Designing an antibody Fv against a probable hydrogen peroxide-inducible genes activator

A tyrosine in a short loop between helices was the most distinctive residue of this site, with both antibody chains gathered around it. It belonged to our target, the probable hydrogen peroxide-inducible genes activator from Actinomycetes.

Here is the target sequence: MQFRQLEYFVALARERHFARAASACYVSQPALSEAIRKLEHELGVPLVLRGSNFEGLTRRGIAWSSGREGSSRTVTRWSMK

And here is the starting Fv: VH: EVQLVESGGGLVQPGGSLRLSCAASGYTFTDLLMHWVRQAPGKGLEWVGMIEPSEGFTRFNPNFKDRFTISADTSKNTAYLQMNSLRAEDTAVYYCATFPNDFNPGAYWGQGTLVTVSS VL: DIQMTQSPSSLSASVGDRVTITCKSSQSLLLSFGNGNRLAWYQQKPGKAPKLLIYWASTLASGVPSRFSGSGSGTDFTLTISSLQPEDFATYYCQQLRSHPATFGQGTKVEIK

Folding the sequences together gives this model.
């Protein structure tokens, strides 16, 4: 479950559009959005700025996406918990 | 029980247009992407395109994007494939389908509807 | 696009035989995180829609007989029928769901006898 949440978040950070990210992962937009909310709850911080649609990443979301994009090995170590 | 039912197939002349429908039941329509897949007689499966029904976002196989459009009416639990400028090579059985994903591992396919493009 | 190549294109086998079909992808089907492979196998009988057999390379779909199994990872995948039955006469397709566009292998026709 955590691995899929990370895959979905990275897709959202890349696509910068909820429905486009959802389609890239072959899931519905509601399912992708819920998975991202569960990830944020588990981390205790918001990652995504939301209104009626995608409005960007939070400062912490940018840091997570930059570390993840620049260091997939770092993300792998985190998922090994 | 999940059901997908295609309709709207038939005989059409080259250059013509046809709209296919895919009526879905037995699940929450916005929970799954809807795909269109076709199969020419004696040939393999070819992905045509898809719609994310909650937002209406679509993707297409590049071979079709200028001639085909996909839409959905969530109030009717129905997806549509609008086909324009039809050619003989578009003759196929057209399926609507859902694919497995992390939240719904099943795959549901309709019975298919035959489109024949012939003079 | 990720191309999917199946082998063989067709085969003939007797009831009771072990049948193996391979599928190769032009790019890895593994997710970026974890070990999930985004590969599915379908069975299609003449005049009918495809039926899901296996998803994520090795997970048997609900209601599918246990003589079907899937294996492989990355780019090389195998569907095995451990003891071919008369009802297994069909064409088999692999499908990748790693990236858009979703693509299918060209199919493998299994003929009995």
């Amino acid at each position: 479950m955590q691995f899929r949440q990370l895959e979905y978040f990275v897709a959202l950070a890349r696509e910068r559009h909820f429905a486009r990210a959802a389609s890239a992962c072959y899931v519905s937009q509601p399912a992708l959005s819920e998975a991202i909310r569960k990830l944020e709850h588990e981390l205790g911080v918001p990652l995504v700025l939301r209104g009626s649609n995608f409005e960007g990443l939070t400062r912490r979301g940018i840091a997570w996406s930059s570390g993840r994009e620049g260091s997939s090995r770092t993300v792998t170590r985190w998922s090994m918990k | 029980e999940v059901q997908l039912v295609e309709s709207g197939g038939g005989l059409v002349q080259p250059g013509g247009s046809l709209r296919l429908s895919c009526a879905a039941s037995g699940y929450t329509f916005t929970d799954l992407l809807m795909h269109w897949v076709r199969q020419a007689p004696g040939k393999g499966l070819e992905w045509v395109g898809m719609i994310e029904p909650s937002e209406g976002f679509t993707r297409f196989n590049p071979n079709f994007k200028d001639r085909f459009t996909i839409s959905a009416d969530t109030s009717k639990n129905t997806a549509y494939l609008q086909m324009n400028s039809l050619r003989a090579e578009d003759t196929a059985v057209y399926y609507c389908a859902t694919f497995p994903n992390d939240f719904n591992p099943g795959a549901y396919w309709g019975q298919g509807t035959l489109v024949t493009v012939s003079s | 696009d990720i191309q999917m190549t199946q082998s063989p294109s067709s085969l003939s086998a007797s009831v009771g035989d072990r049948v193996t079909i391979t599928c190769k992808s032009s790019q890895s089907l593994l997710l970026s995180f974890g070990n999930g492979n985004r590969l599915a196998w379908y069975q299609q009988k003449p005049g009918k829609a495809p039926k899901l057999l296996i998803y994520w390379a090795s997970t048997l779909a609900s209601g599918v007989p246990s003589r079907f199994s899937g294996s492989g990872s990355g780019t090389d995948f195998t569907l095995t029928i451990s003891s071919l039955q008369p009802e297994d006469f069909a064409t088999y397709y692999c499908q990748q769901l790693r990236s858009h566009p979703a693509t299918f292998g060209q199919g493998t026709k299994v003929e009995i006898k």

Every structure was predicted by computer, and every outcome came from evaluating the modelled interface, with nothing measured. Antibody residues carry HC for the heavy chain or LC for the light chain, and they are numbered sequentially along each chain. Residues without a chain label are the target's.

At the start, the tyrosine, Y26, lay between CDR-H1 and CDR-L3. CDR-H2 covered A19, R20, S23 and Q29, while CDR-H3 and CDR-L1 met the helix carrying R4, E7 and Y8. Each step changed the best design so far, the incumbent, and was compared with it.

Step 1. Changing F to L at LC position 33 and L to A at LC position 97 was computed to be unfavorable. In CDR-L1, the leucine kept the phenylalanine's contacts with F3, L6 and E7 but no longer reached V10, R68 or V75. In CDR-L3, the alanine still touched Y26. Elsewhere, HC F99 gained contact with Y26, while HC R59 lost its hydrogen bonds to R20 and S23. The smaller side chains probably buried less surface, though their separate costs were unknown.

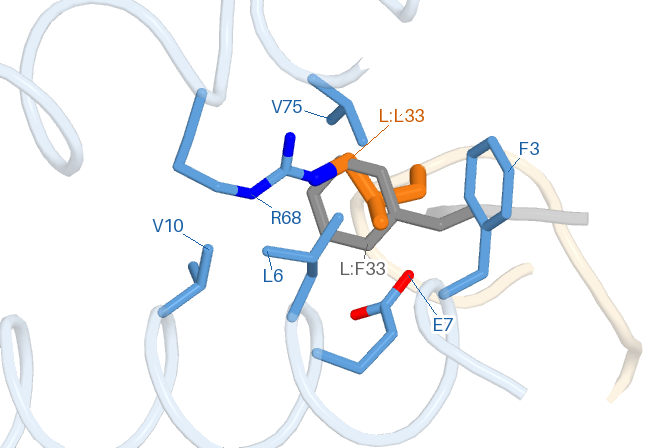
F to L at LC position 33, with the old side chain in gray, the new one in orange and target residues F3, L6, E7, V10, R68 and V75 in blue. These views use one predicted model apiece and draw its polar contacts as dashes; a bond that most other predictions lack is treated as absent in the text.

Step 2. D to L at HC position 31, together with D to I at HC position 102, was computed to be strongly unfavorable. The backbone of HC D31 had hydrogen-bonded to S28, and HC D102 in CDR-H3 had made a salt bridge with R4 and a hydrogen bond to Y8. The variant could not be placed reliably on the target. An isoleucine side chain offers neither charge nor hydrogen bonds, which made it the likelier culprit.

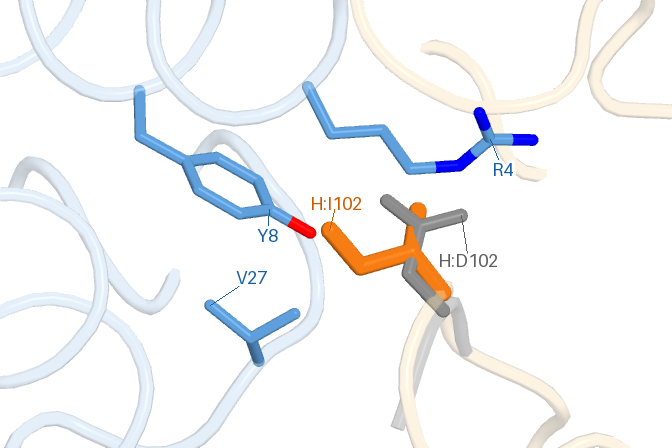
D to I at HC position 102, overlaid on the incumbent's pose beside R4, Y8 and V27.

Step 3. In CDR-L1, S to A at LC position 32 and R to S at LC position 38 were jointly computed to be unfavorable. LC S32 had bonded to E7 through its backbone, and LC R38 had sat close to the like charge of R4. On paper, alanine could keep that bond and serine could ease the repulsion. Yet the modelled complex became uncertain, and the old contacts did not explain why.

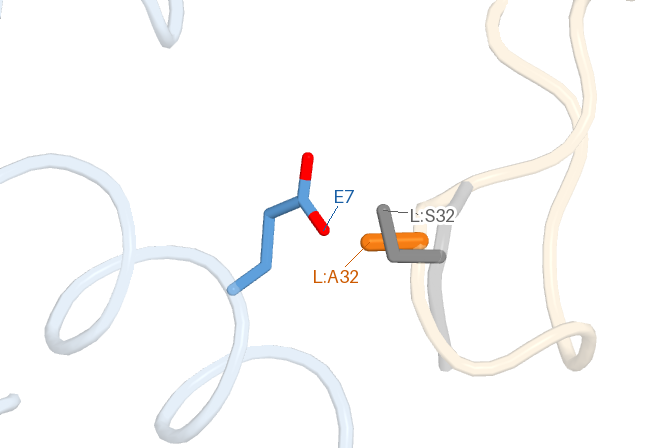
S to A at LC position 32, next to target E7.

Step 4. A single change, E to Y at HC position 52, was computed to be highly unfavorable. This CDR-H2 glutamate had rested against Q29 and hydrogen-bonded to its backbone. With tyrosine, no dependable arrangement emerged. A carboxylate suits the exposed backbone amides at the start of a helix, and a bulky neutral ring may have been a poor substitute.

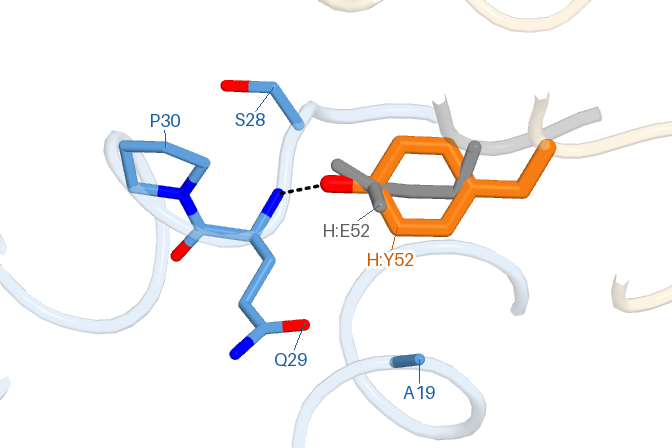
E to Y at HC position 52, among A19, S28, Q29 and P30.

Step 5. For R to W at LC position 98, the computed effect was strongly unfavorable. The arginine had reached from CDR-L3 to form a salt bridge with E7, whereas the variant had no trustworthy position on the target. Tryptophan is large but uncharged, so the loss of that pairing was a plausible cause.

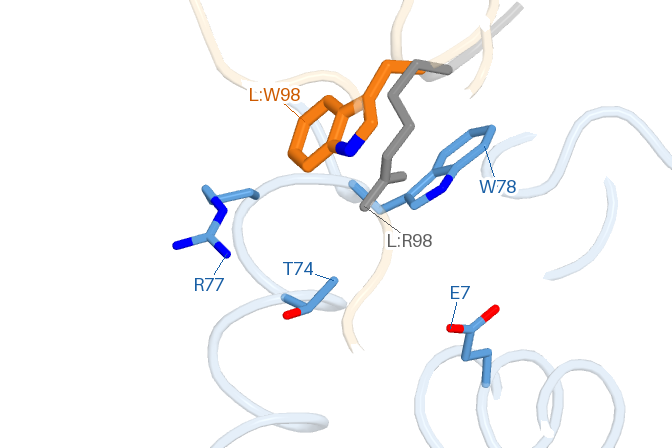
R to W at LC position 98, with E7, T74, R77 and W78.

Step 6. L to W at HC position 33 came with F to W at HC position 57, and the pair was computed to be very unfavorable. HC L33 in CDR-H1 had lain against Y26 and V27, and HC F57 in CDR-H2 against A19, R20 and S23. The new contacts could not be assigned. Both side chains grew, so crowding at either place was a reasonable guess.

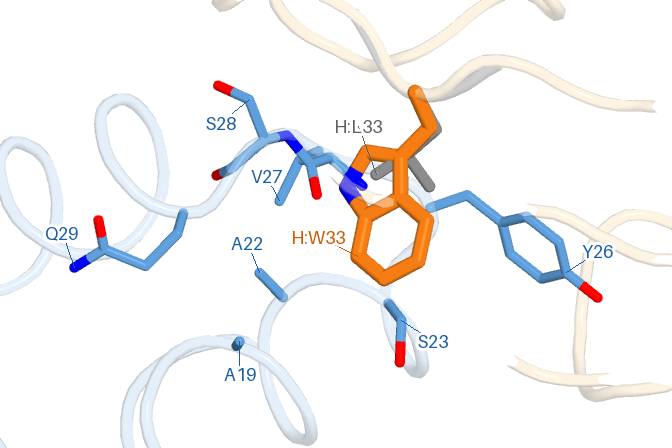
L to W at HC position 33, superimposed on the incumbent's pose near S23, Y26 and V27.

Step 7. Combining L to M at HC position 33 with L to A at LC position 97 was computed to be strongly unfavorable. Both leucines had touched Y26, and without them the prediction did not settle on a binding mode. A more flexible methionine and a shorter alanine may have loosened the enclosure around the ring.

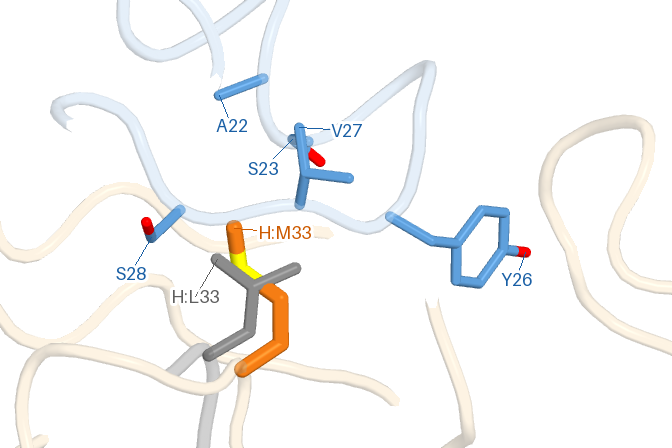
L to M at HC position 33, beside A22, S23, Y26, V27 and S28.

Step 8. E to N at HC position 52 and A to V at LC position 102 were together computed to be markedly unfavorable. The glutamate had bonded to the Q29 backbone, while the CDR-L3 alanine had touched Y26 and made a backbone hydrogen bond to it. The variant's placement was unreliable. Asparagine may have been too short, or branched valine awkward beside Y26, and this step could not separate the two.

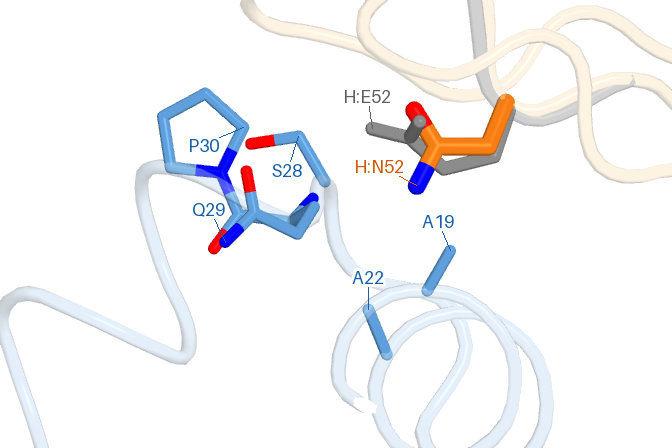
E to N at HC position 52, laid onto the incumbent's pose near S28, Q29 and P30.

Step 9. On its own, A to F at LC position 102 was computed to be strongly unfavorable. Alanine had fitted directly against Y26, but phenylalanine yielded no credible complex. The simplest inference was that this corner had no room for a large aromatic ring.

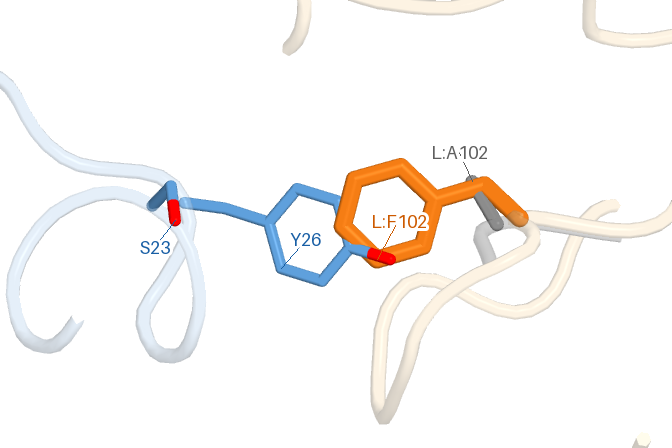
A to F at LC position 102, overlaid on the incumbent's pose with S23 and Y26.

Step 10. With L to N at HC position 33 and S to D at HC position 54, the computed result was highly unfavorable. The leucine had contacted Y26 and V27, and the CDR-H2 serine had contacted P30. Where their replacements sat remained unclear. An amide and a charge would each have faced largely nonpolar partners, probably with little reward for shedding water.

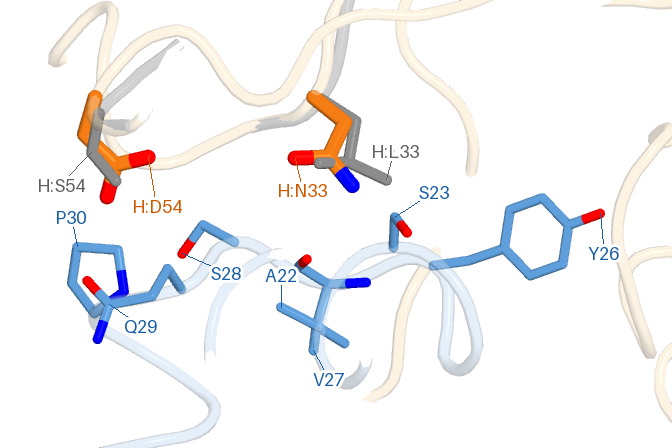
L to N at HC position 33 and S to D at HC position 54, set onto the incumbent's pose near Y26, V27 and P30.

Step 11. F to Y at HC position 57, paired with F to P at HC position 103, was computed to be very unfavorable. HC F57 had covered A19, R20 and S23, and HC F103 in CDR-H3 had nestled against Y8, V27 and A31. The prediction gave no firm placement for the variant. Proline removes the aromatic ring and restricts the backbone, so it was the stronger suspect, although it was not tested alone.

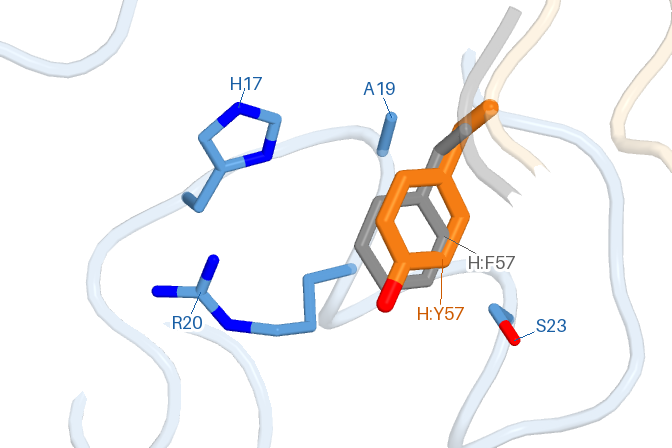
F to Y at HC position 57, alongside H17, A19, R20 and S23.

Step 12. A to P at LC position 102 was computed to be favorable, and this variant became the incumbent. Proline kept the contact with Y26 but gave up alanine's backbone hydrogen bond, as expected of a residue with no amide hydrogen. The contacts alone did not explain the gain. Perhaps the compact ring fitted where phenylalanine could not and steadied CDR-L3 in a useful shape. LC P102 was carried forward.

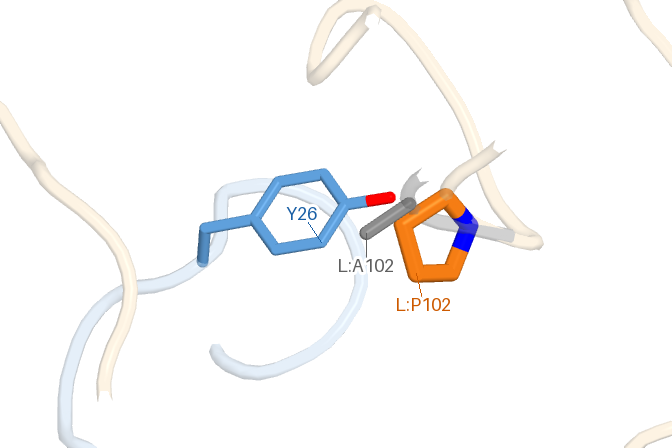
A to P at LC position 102, next to target Y26.

Step 13. Changing R to Y at HC position 59 was computed to be strongly unfavorable. From CDR-H2, the arginine had hydrogen-bonded to S23 and to the backbone of R20, while tyrosine made no lasting contact with the target. LC H100 picked up a hydrogen bond to S23, and HC E55 lost touch with A19. Arginine's long, flexible donor apparently reached acceptors that a rigid ring could not.

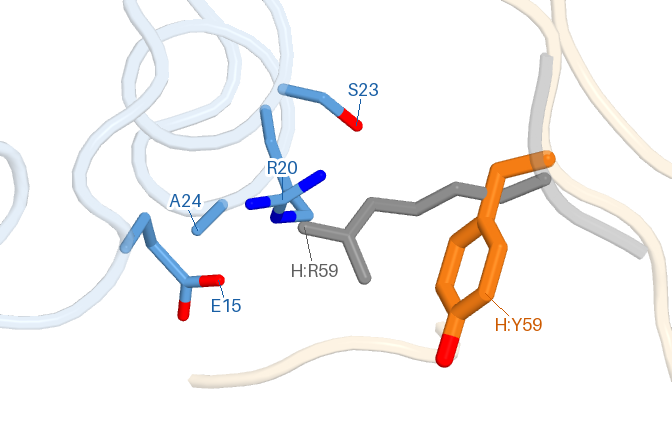
R to Y at HC position 59, with E15, R20, S23 and A24.

Step 14. In CDR-H3, F to L at HC position 99 and F to V at HC position 103 were jointly computed to be highly unfavorable. HC F99 had only grazed Y26, and leucine lost even that. HC F103 had pressed against R4, Y8, V27 and A31, which valine merely brushed. The antibody shifted, losing the hydrogen bond from HC D102 to Y8 and those from the LC S32 and LC F33 backbones to E7. This suggested that aromatic bulk in CDR-H3 helped to seat both chains.

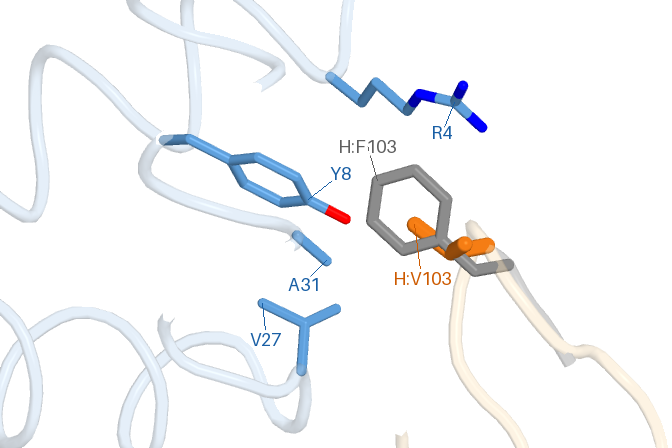
F to V at HC position 103, among R4, Y8, V27 and A31.

Step 15. The computed effect of S to A at LC position 32 with P to N at LC position 101 was strongly unfavorable. Locally, little differed: alanine kept the backbone bond to E7, and asparagine skimmed Y26 as proline had. But the antibody moved on the target, HC R59 lost its bonds to R20 and S23, and LC R98 lost its salt bridge with E7. The proline may have been shaping CDR-L3, although the alanine could not be cleared of blame.

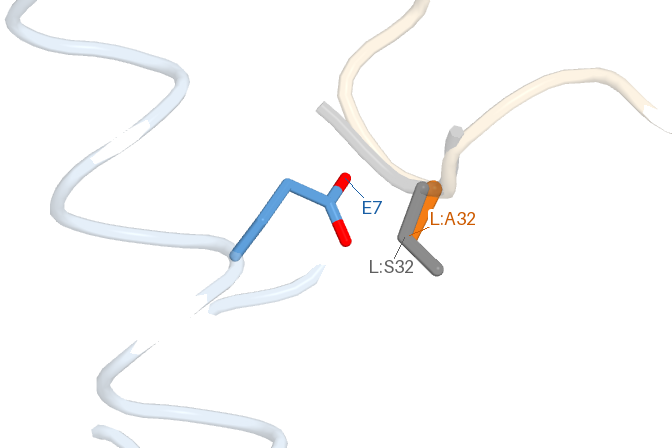
S to A at LC position 32, shown with target E7.

Step 16. D to Q at HC position 102 was computed to be very unfavorable. In this incumbent, the aspartate lay against R4 and Y8, hydrogen-bonding to R4 through its own backbone and to Y8 through its side chain. Glutamine left the complex poorly defined. Since glutamine can also form hydrogen bonds, polarity alone seemed insufficient, and aspartate's short reach or its negative charge near R4 probably mattered.

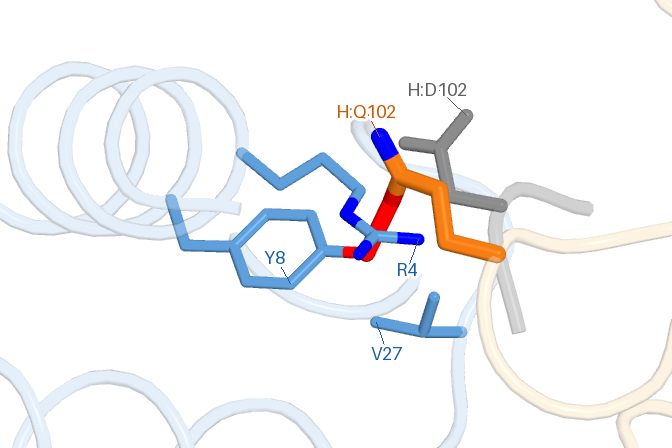
D to Q at HC position 102, beside R4, Y8 and V27.

Step 17. F to Y at HC position 57 and F to P at HC position 103, now made in the design carrying LC P102, were again computed to be strongly unfavorable. This time the contacts could be read. Tyrosine kept A19, R20 and S23 but lost H17, while proline lost A31 and scarcely reached R4, Y8 and V27. Also gone were the bond from HC D102 to Y8, the LC F33 backbone bond to E7 and the LC R98 salt bridge. The resemblance to step 14 pointed toward the missing ring at HC position 103, without proving it.

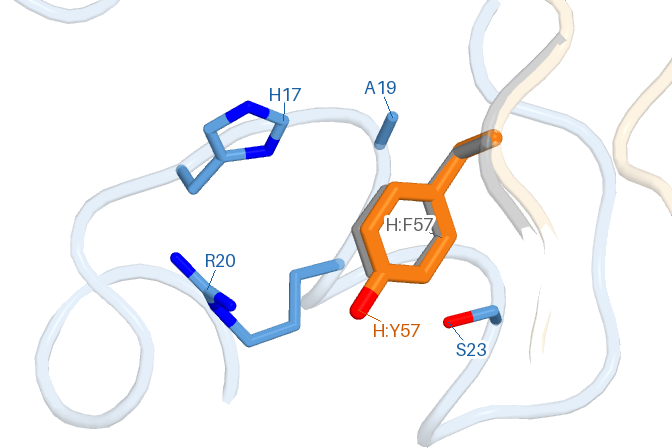
F to Y at HC position 57, shown with H17, A19, R20 and S23.

Step 18. F to Y at HC position 103, together with S to L at LC position 32, was computed to be favorable, and both changes passed into the incumbent. Tyrosine preserved the contacts with R4, Y8, V27 and A31, with no new hydrogen bond to the target. Leucine retained the backbone bond to E7 and added contact with E7 and V10. Elsewhere, HC E55 lost A19, and LC H100 lost its bond to the S23 backbone. Extra nonpolar burial along the helix was a plausible source of the gain, but neither change was tested alone.

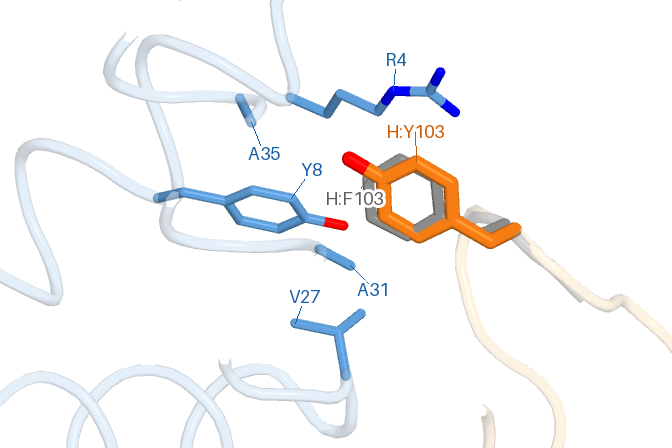
F to Y at HC position 103, among R4, Y8, V27, A31 and A35.

That incumbent was the best design overall. It carried A to P at LC position 102, S to L at LC position 32 and F to Y at HC position 103. It was computed to be far more favorable than the start, and its interface was predicted with confidence.

Here is its sequence: VH: EVQLVESGGGLVQPGGSLRLSCAASGYTFTDLLMHWVRQAPGKGLEWVGMIEPSEGFTRFNPNFKDRFTISADTSKNTAYLQMNSLRAEDTAVYYCATFPNDYNPGAYWGQGTLVTVSS VL: DIQMTQSPSSLSASVGDRVTITCKSSQSLLLLFGNGNRLAWYQQKPGKAPKLLIYWASTLASGVPSRFSGSGSGTDFTLTISSLQPEDFATYYCQQLRSHPPTFGQGTKVEIK

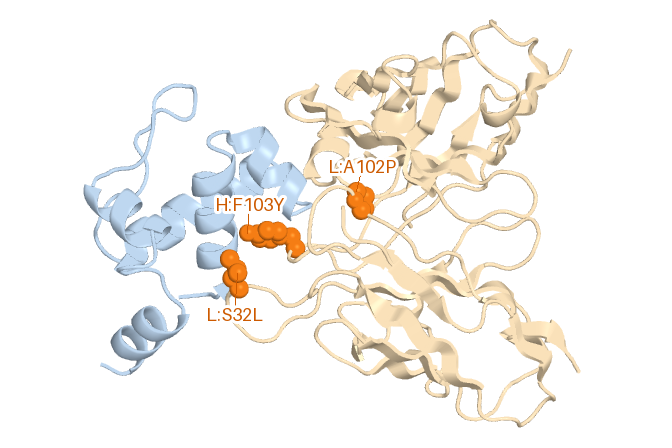
The whole final complex, with the target in pale blue, the antibody in pale orange and the side chains that differ from the start as orange spheres.

So what did this target want from a binder? Around Y26, the predictions favored a close enclosure built from HC L33, HC H35, LC L97, LC H100 and a compact proline at LC position 102. Against R4, Y8, V27 and A31, they favored an aromatic ring at HC position 103, with a short, acidic aspartate beside it at HC position 102. Along the helix bearing E7 and V10, the preferred design used the nonpolar side chains of LC L32 and LC F33, while their backbones and the positive charge of LC R98 met E7. In CDR-H2, the predictions favored keeping HC E52 and HC R59 as hydrogen-bond partners for the target's backbone, with the ring of HC F57 lying between them in the sequence and covering A19 to S23.

The predictions argued against trading HC E52, HC R59 or LC R98 for aromatics, replacing HC D102 with a neutral residue, or putting a large ring at LC position 102. Less directly, because the changes came in pairs, they also argued against shrinking the aromatics at HC position 103 and LC position 33, or replacing HC L33, LC L97 or LC P101. Predicted binding improved when the charged anchors and aromatic contacts were kept and modest bulk was added around them.